Target: spore protein SP21 from Desulfovibrionaceae.

Target sequence: MAKLNWNPWMGLADMKAELERVLAEAARRGRAPSAVSEKAYFWAPAADVLETAEAFVITMELPGVEREDVAVEVKTRTLWVYGERAFVKLGEGEGVYHSLERSYGPFARRFALPKGVDRGGVTAVFRNGLLEITLPKESPEARRRRIPIY

Starting minibinder sequence: GLGPDEVEVFEEPSPLMLEVFKELMKFAREVIEKLGVEDPEEYEEEAEDYIWWLLMRERLRASKAQ

This is the structural model for those sequences.
Amino acid sequence: MAKLNWNPWMGLADMKAELERVLAEAARRGRAPSAVSEKAYFWAPAADVLETAEAFVITMELPGVEREDVAVEVKTRTLWVYGERAFVKLGEGEGVYHSLERSYGPFARRFALPKGVDRGGVTAVFRNGLLEITLPKESPEARRRRIPIY
Amino acid sequence: GLGPDEVEVFEEPSPLMLEVFKELMKFAREVIEKLGVEDPEEYEEEAEDYIWWLLMRERLRASKAQ
Repeated sequence: MAKLNWNPWMGLADMKAELERVLAEAARRGRAPSAVSEKAYFWAPAADVLETAEAFVITMELPGVEREDVAVEVKTRTLWVYGERAFVKLGEGEGVYHSLERSYGPFARRFALPKGVDRGGVTAVFRNGLLEITLPKESPEARRRRIPIY
Repeated sequence: GLGPDEVEVFEEPSPLMLEVFKELMKFAREVIEKLGVEDPEEYEEEAEDYIWWLLMRERLRASKAQ
């Protein structure tokens, strides 16, 4: 049993301030993103989606992300992956970057959930910079039990 | 319990999360309107994703405190 004493109303003012800053910055650039994977404030990790007879499997590349900084949320018809890859700035005398090509900060991906997924069985494992999300299919027997009786 | 490599999977937002989400969406729409952008619907989609990220981050932090 989860003992969540968390009250998101406590952080509302701070979230509003951050949200307003993000929206103002997007407006200054003169464009909104055209897709979730290309949102201006989220970088979009690469991912594959595999379907087997038993499951859909998403494999997402998240090198340098801590396991504690990634989360998966299963909604009615969508699956969301959220997280953040921290950038560690160097202090004076610690070195100099000659190139910065990696995306840092918030990331997000949204996936459509196909019908027939056993939502209660969704699991996620993070190892070696790969997030593997398994979306098991409902068994044929479970599906037949849901057929309405007329 | 979670195993050592497992990532937490949340199934549905709580009713309290949904209330805060709606309030933040209302606020975002007001800000987008004041900014006068050409395509406010696209900005609302960006805001929706960012709001879920903010709420998810806070929920994840609460879960880790256990």

Binding has not been measured, and every structure and outcome described here is a computational prediction.

## Mutant 1

The L16→F, W53→I, M56→Q variant is expected to bind less tightly than the starting design, which remains the incumbent. Binder F16 touches target P8 as the leucine does. In the second helix, binder I53 keeps target F42 but exchanges P106 for W80, Y82 and A108, while binder Q56 hydrogen-bonds to target E73. Elsewhere, binder E8 loses its backbone bond to target V72. The new contacts may not compensate for removing a broad aromatic ring.

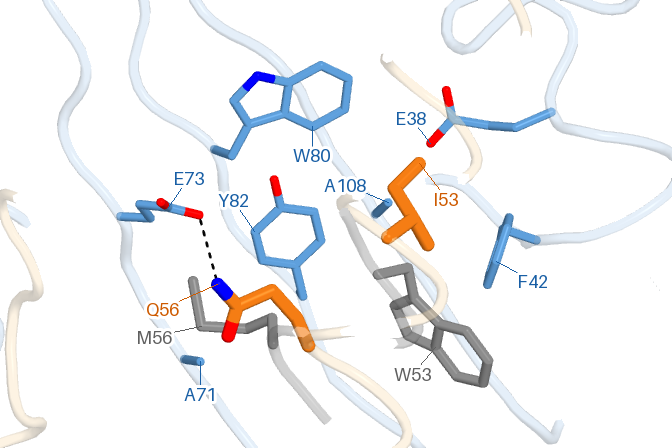
W53→I and M56→Q near target F42, E73, W80 and Y82, with old side chains in gray, new ones in orange and target residues in blue. Dashes in these pictures mark polar contacts in a single prediction; the discussion ignores those that don't recur across predictions.

## Mutant 2

F27→Y and Q66→I make no appreciable difference to predicted binding and are not retained. In the first helix, binder Y27 still lies against target K16 and now hydrogen-bonds to target E20, apparently an even trade for the earlier packing. The binder's terminal I66 makes no lasting contact.

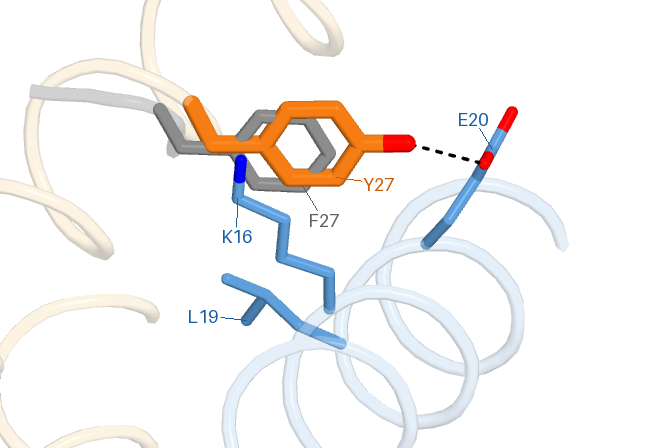
F27→Y beside target K16, L19 and E20.

## Mutant 3

V7→I with I51→E strongly destabilizes the modelled complex, and the incumbent stands. In the incumbent, binder V7 sits among target V70, A71, A124, F126 and L131, and binder I51 rests on target L19. The mutant cannot be placed reliably, so its contacts are unknown. A charge beside a leucine is plausibly costly, but the bulkier isoleucine at position 7 could also contribute.

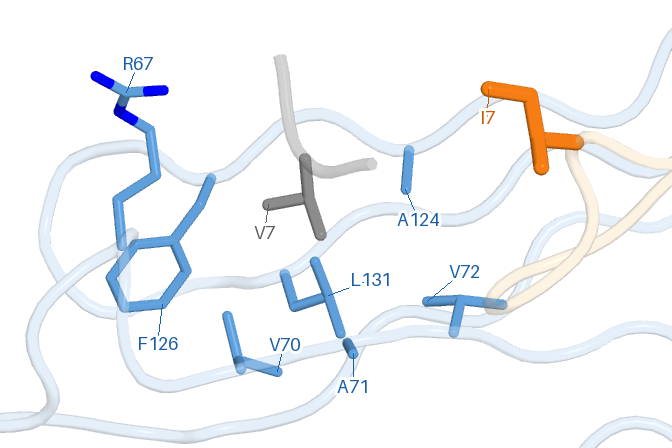
V7→I, superimposed on the incumbent's pose, among target V70, A124, F126 and L131.

## Mutant 4

Computed against the incumbent, V7→L with W52→D is about neutral for binding and is not carried forward. Binder L7 keeps the backbone bond to target A124 but packs only against target R67 and F126. Binder D52 adds a salt bridge to the existing contact with target K75, which may offset the reduced hydrophobic packing.

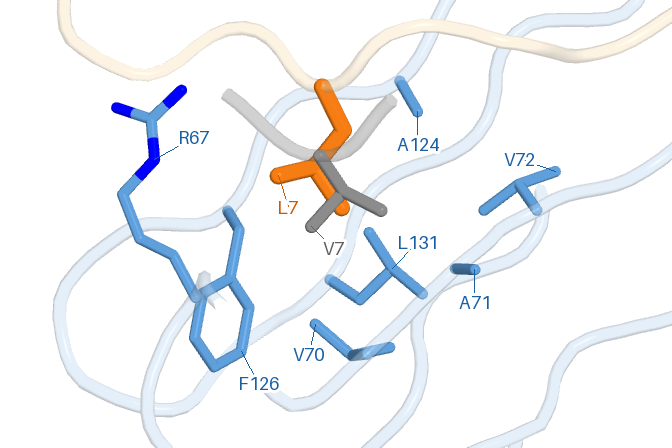
V7→L near target R67, A124 and F126.

## Mutant 5

In the M17→E, E46→D, Y50→I variant, predicted binding is stronger than in the incumbent, and all three substitutions are kept. Binder E17 gains a hydrogen bond to target W6, and binder D46 bonds to the backbone of target S34. Binder I50 gives up the tyrosine's hydrogen bond to target E18 and its contacts with V22 and F42, keeping target Y41 and reaching L19. An aliphatic side chain may suit that leucine, although no substitution can be credited separately.

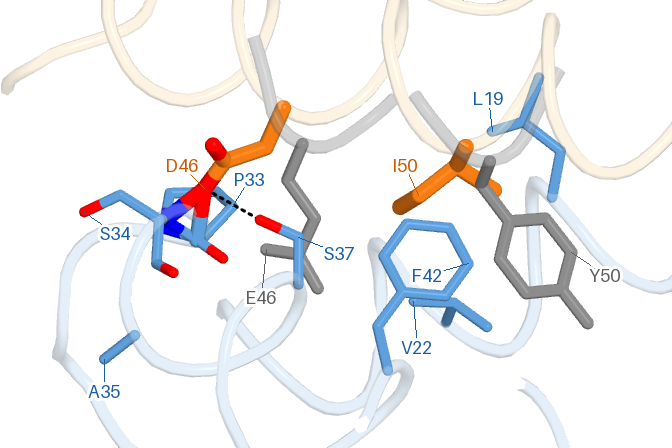
Y50→I and E46→D near target L19, V22, P33 and S34.

## Mutant 6

The W52→V, L60→N, Q66→H variant is predicted to bind less tightly than the incumbent and is dropped. Binder L60 packs against target D69 and A71, whereas the polar asparagine only grazes A71. Binder V52 gains target Y82, and binder H66 has no stable partner. Lost packing against the target strand is a plausible cause, especially as binder F10 also leaves target A71.

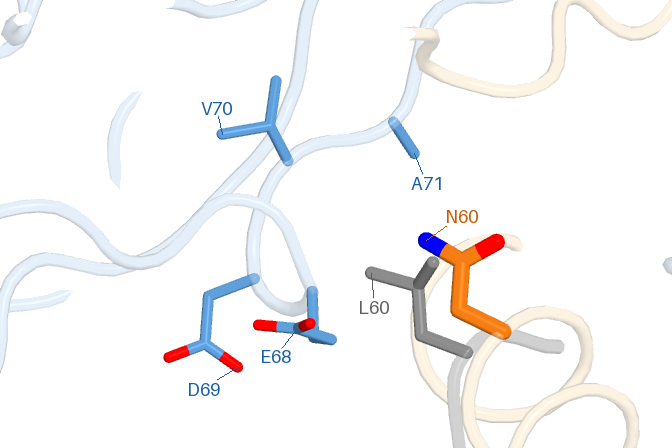
L60→N beside target E68, D69, V70 and A71.

## Mutant 7

W53→Y and E58→S improve predicted binding, and both enter the incumbent. Binder Y53 preserves packing with target Y41, F42, Y82 and P106, though it lacks the tryptophan's hydrogen bonds to the target backbone here. The small, neutral binder S58 hydrogen-bonds to target W6, and binder R61 gains a salt bridge with target E84. The benefit may come from adding these polar contacts while keeping a ring in the aromatic patch.

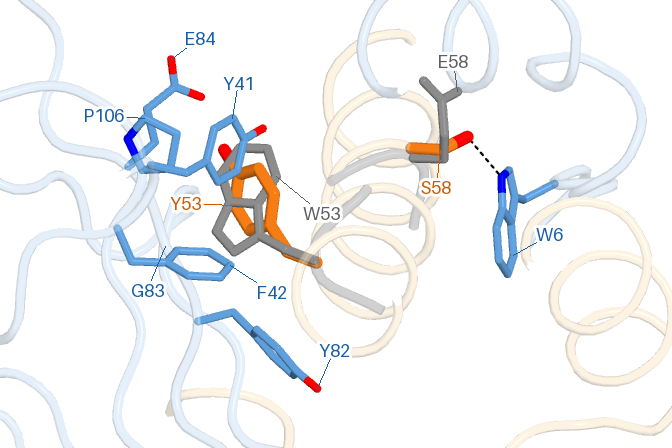
W53→Y and E58→S with target W6, Y41, F42, Y82 and P106.

## Mutant 8

Relative to the incumbent, the computed effect of L35→F with A47→N is essentially flat, and neither is kept. Binder F35 retains target A24 and A27 but loses L23, while binder position 47 stays peripheral. A new salt bridge from binder K34 to target E20 may balance the contacts that binder Y43 loses with target A26 and A27.

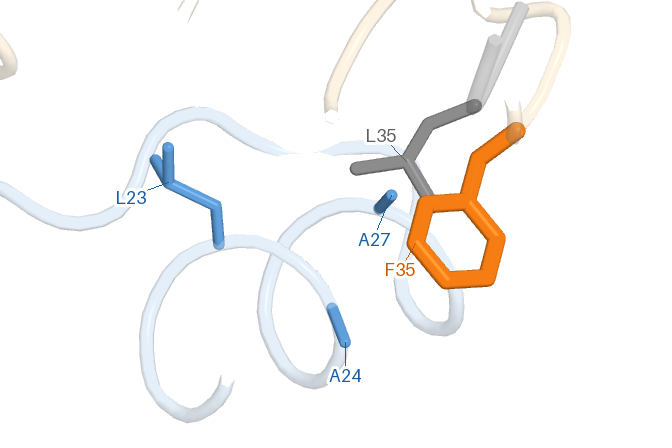
L35→F beside target L23, A24 and A27.

## Mutant 9

In the G1→A, V7→E, F10→Y variant, the modelled association is far weaker than in the incumbent, which stays. Binder position 1 has no steady contact in either design. Binder positions 7 and 10 lose their packing and their backbone bonds to target A124, V72 and V74, and the preceding binder loop loses its bonds too. A carboxylate facing a hydrophobic site could dislodge this whole segment, although the tyrosine's share is unresolved.

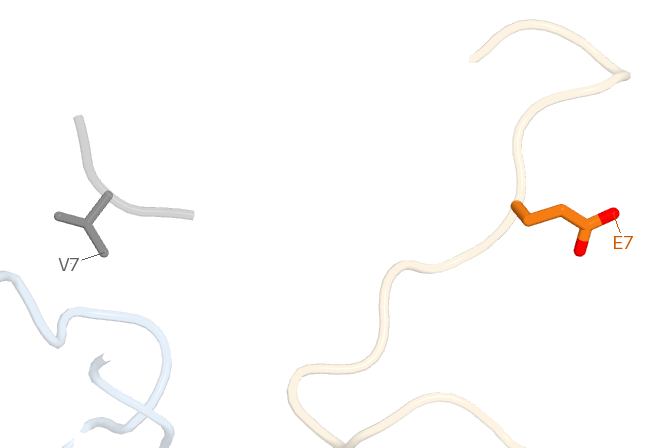
V7→E, with the old binder superimposed on the new pose and no target residue near enough to draw.

## Mutant 10

The V31→A, L60→H variant is expected to bind less tightly than the incumbent and is set aside. Binder V31 packs against target E20 and L23, but the shorter alanine scarcely reaches L23. Binder H60 replaces packing against target A71 with a hydrogen bond to the backbone of target E68. Both substitutions remove nonpolar contact, which the new bond apparently does not repay.

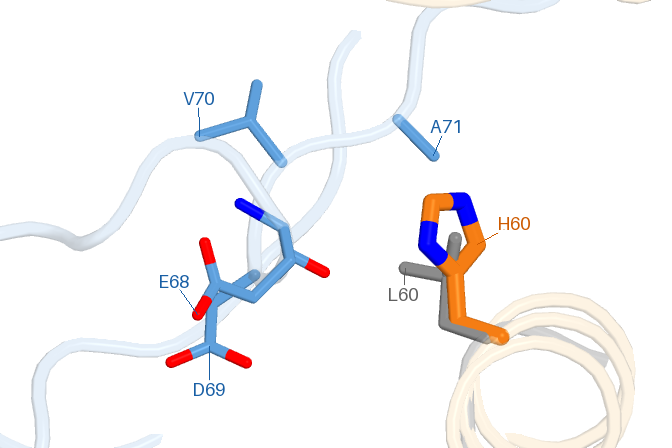
L60→H near target E68, D69, V70 and A71.

## Mutant 11

L35→Y, Y53→L and R57→H worsen predicted binding and are not retained. Binder Y35 loses target L23. Binder L53 keeps target F42 but moves from Y41, Y82 and P106 to W80 and A108. Binder H57 lies against target F42 and P106, without the arginine's salt bridge to target E18. Losing either the ring at position 53 or the charge pair could explain the decline.

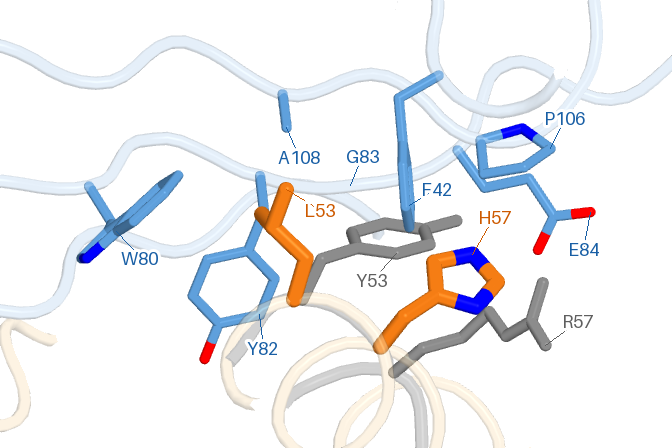
Y53→L and R57→H among target F42, W80, P106 and A108.

## Mutant 12

Together, E19→R, L35→F and R57→V greatly destabilize the predicted complex, leaving the incumbent in place. Binder position 19 only brushes target W9 before and after, and binder F35 behaves as in the neutral mutant 8. Binder V57 loses the bridge to target E18 and finds no other partner. This makes it the likeliest cause, though the charge reversal at position 19 cannot be excluded.

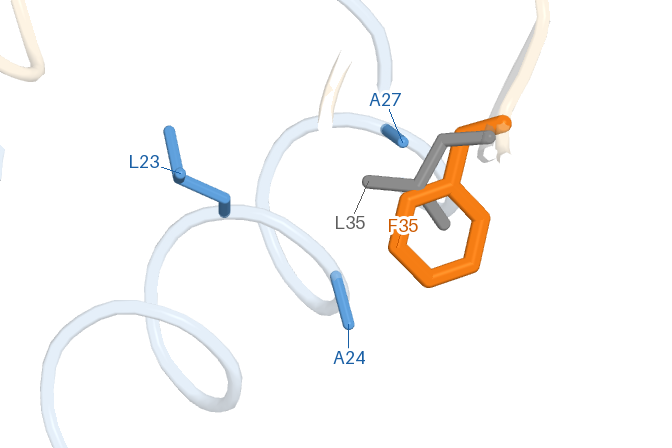
L35→F with target L23, A24 and A27.

## Mutant 13

Computed against the incumbent, the combination E12→D, I50→V, L54→W is strongly negative for binding and is discarded. Binder D12 preserves the salt bridge with target R119. Binder V50 loses the isoleucine's contacts with target L19, P33, Y41 and F42, while binder W54 shifts from target M15 toward L19 and V22. Shrinking one side chain and enlarging its neighbor a turn away may disturb how the second helix sits.

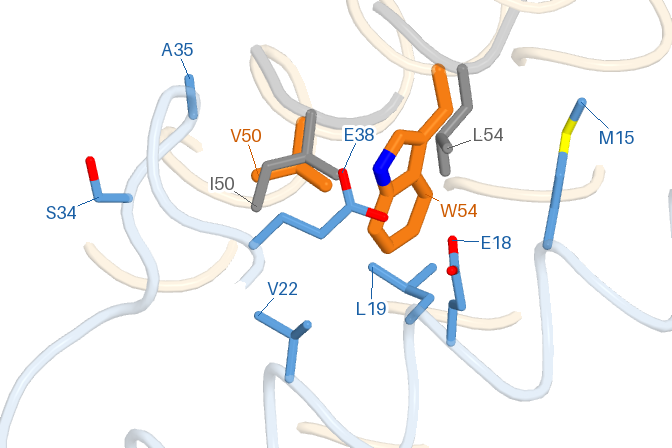
L54→W and I50→V near target M15, E18, L19 and V22.

## Mutant 14

In the R57→Y, A62→L variant, predicted binding is much weaker than in the incumbent, and neither substitution is kept. Binder L62 touches target W6 as the alanine does. Binder Y57 trades the bridge to target E18 for packing against target F42 and P106. Histidine, valine and tyrosine here all accompany a decline, suggesting that the arginine's charge matters, although none is tested alone.

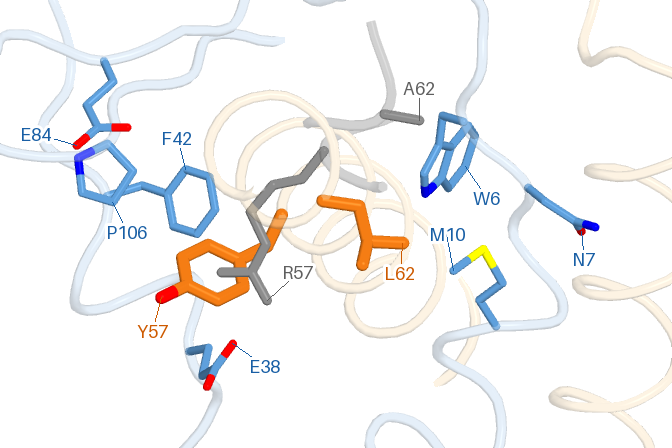
R57→Y and A62→L near target W6, F42, E84 and P106.

## Mutant 15

The P4→Y, D5→I variant is predicted to bind less tightly, so the incumbent stands. Binder Y4 gains target V125, while binder I5 loses target R127 and takes over the backbone bond to target A124 from binder V7. Binder G3 now pairs with target F126 in place of binder position 5. The segment thus slips by two residues, into a register that appears less favorable.

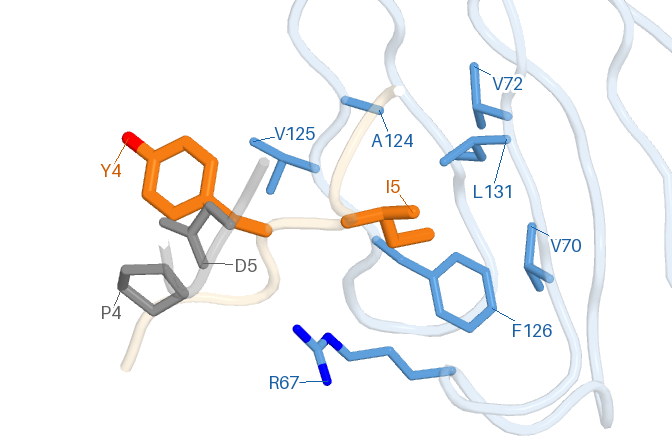
D5→I and P4→Y near target R67, V70, A124, V125 and F126, with the old binder superimposed on the new pose.

## Mutant 16

E8→P and E12→G make the design bind better in the prediction, and both are carried forward. Binder E8 hardly reaches target V72, whereas the proline forms a backbone hydrogen bond with it, necessarily through its carbonyl. Binder G12 exchanges the salt bridge with target R119 for a backbone bond to target V74. Proline's rigidity and glycine's flexibility may together help this segment lie along the target strand.

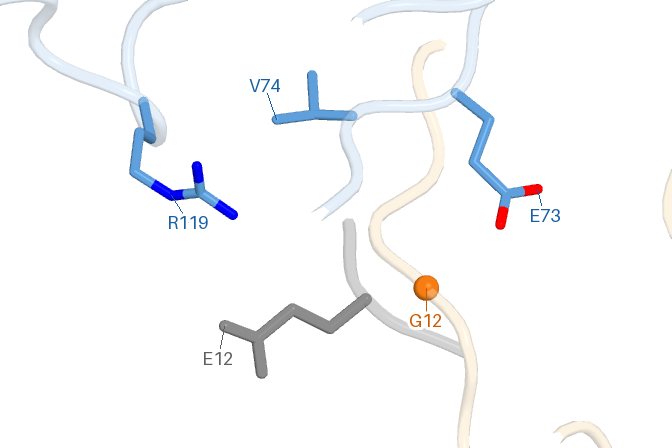
E12→G beside target E73, V74 and R119.

## Mutant 17

I50→Y with Y53→F destabilizes the modelled complex and is not retained. The restored binder Y50 regains its hydrogen bond to target E18 but leaves target L19. Binder F53 keeps only target P106, losing Y41, F42, Y82 and the hydrogen bond that the incumbent's tyrosine makes to the backbone of target G83. The hydroxyl may help seat the ring, but the reversion at position 50 could also contribute.

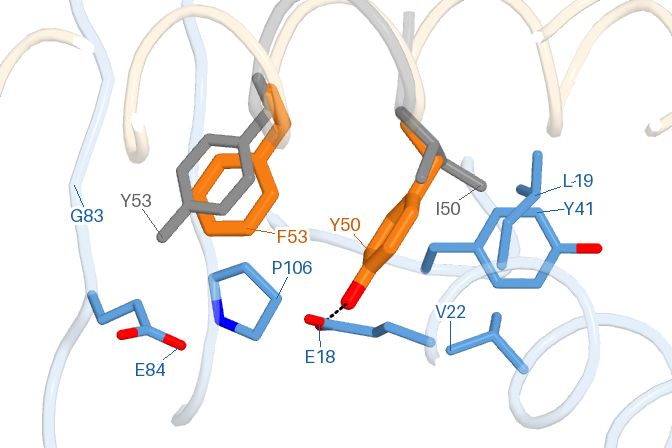
Y53→F and I50→Y among target E18, L19, Y41, G83 and P106.

## Mutant 18

Against the incumbent, the computed effect of F10→W, L54→I and L55→G is strongly negative for binding, and none is kept. Binder W10 retains its backbone bonds but loses packing with target E73, and binder I54 still touches target M15 and E18. Binder G55 loses target M15, and binder P8 loses its bond to target V72. Glycine both removes a hydrophobic side chain and tends to weaken helices, making it a plausible contributor.

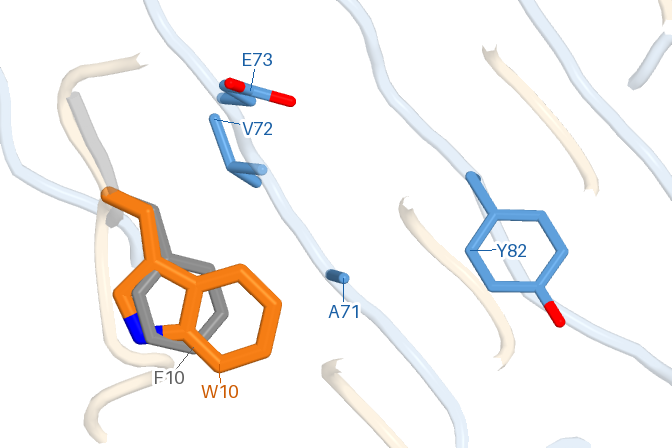
F10→W near target A71, V72, E73 and Y82.

## Final design

The best design is mutant 16, which is predicted to bind far better than the starting design and has a confidently modelled interface. It carries E8→P, E12→G, M17→E, E46→D, Y50→I, W53→Y and E58→S.

Final sequence: GLGPDEVPVFEGPSPLELEVFKELMKFAREVIEKLGVEDPEEYEEDAEDIIWYLLMRSRLRASKAQ

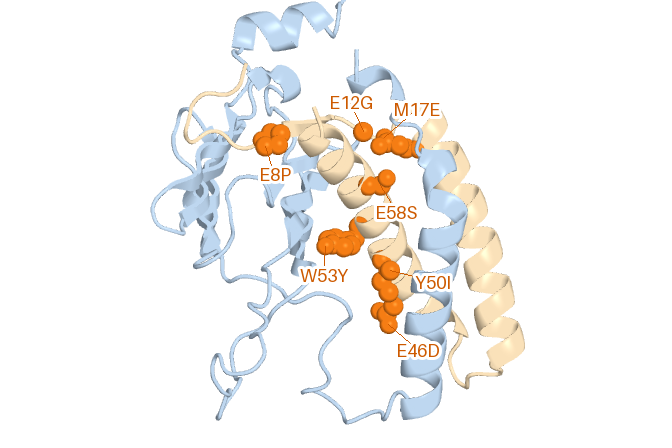
The final complex, with the target in pale blue, the binder in pale orange and side chains that differ from the start as orange spheres.

Because every mutant combines substitutions, preferences at single positions are inferences. The predictions favor an N-terminal segment in which binder positions 5, 7, 8, 10 and 12 pair with the backbone of target F126, A124, V72 and V74. This segment is best served by an aliphatic residue such as valine at 7, proline at 8, phenylalanine at 10 and glycine at 12.

Along the helices, the predictions favor nonpolar binder side chains at 24, 31, 35, 50, 51, 54 and 55, facing the target helix that bears M15, L19 and L23, and leucine at 60 against target A71. They also favor binder Y53 among target Y41, F42 and Y82, binder S58 beside target W6, and binder R57 paired with target E18. In the final model, binder R57 also bridges to target E84, and binder D46 to target R31.

The predictions disfavor charges at binder positions 7 and 51, hydrophobic replacements at 4 and 5 that shift the register, smaller side chains at 31, 50 and 55, aliphatic residues at 53, polar residues at 60, and loss of the arginine at 57.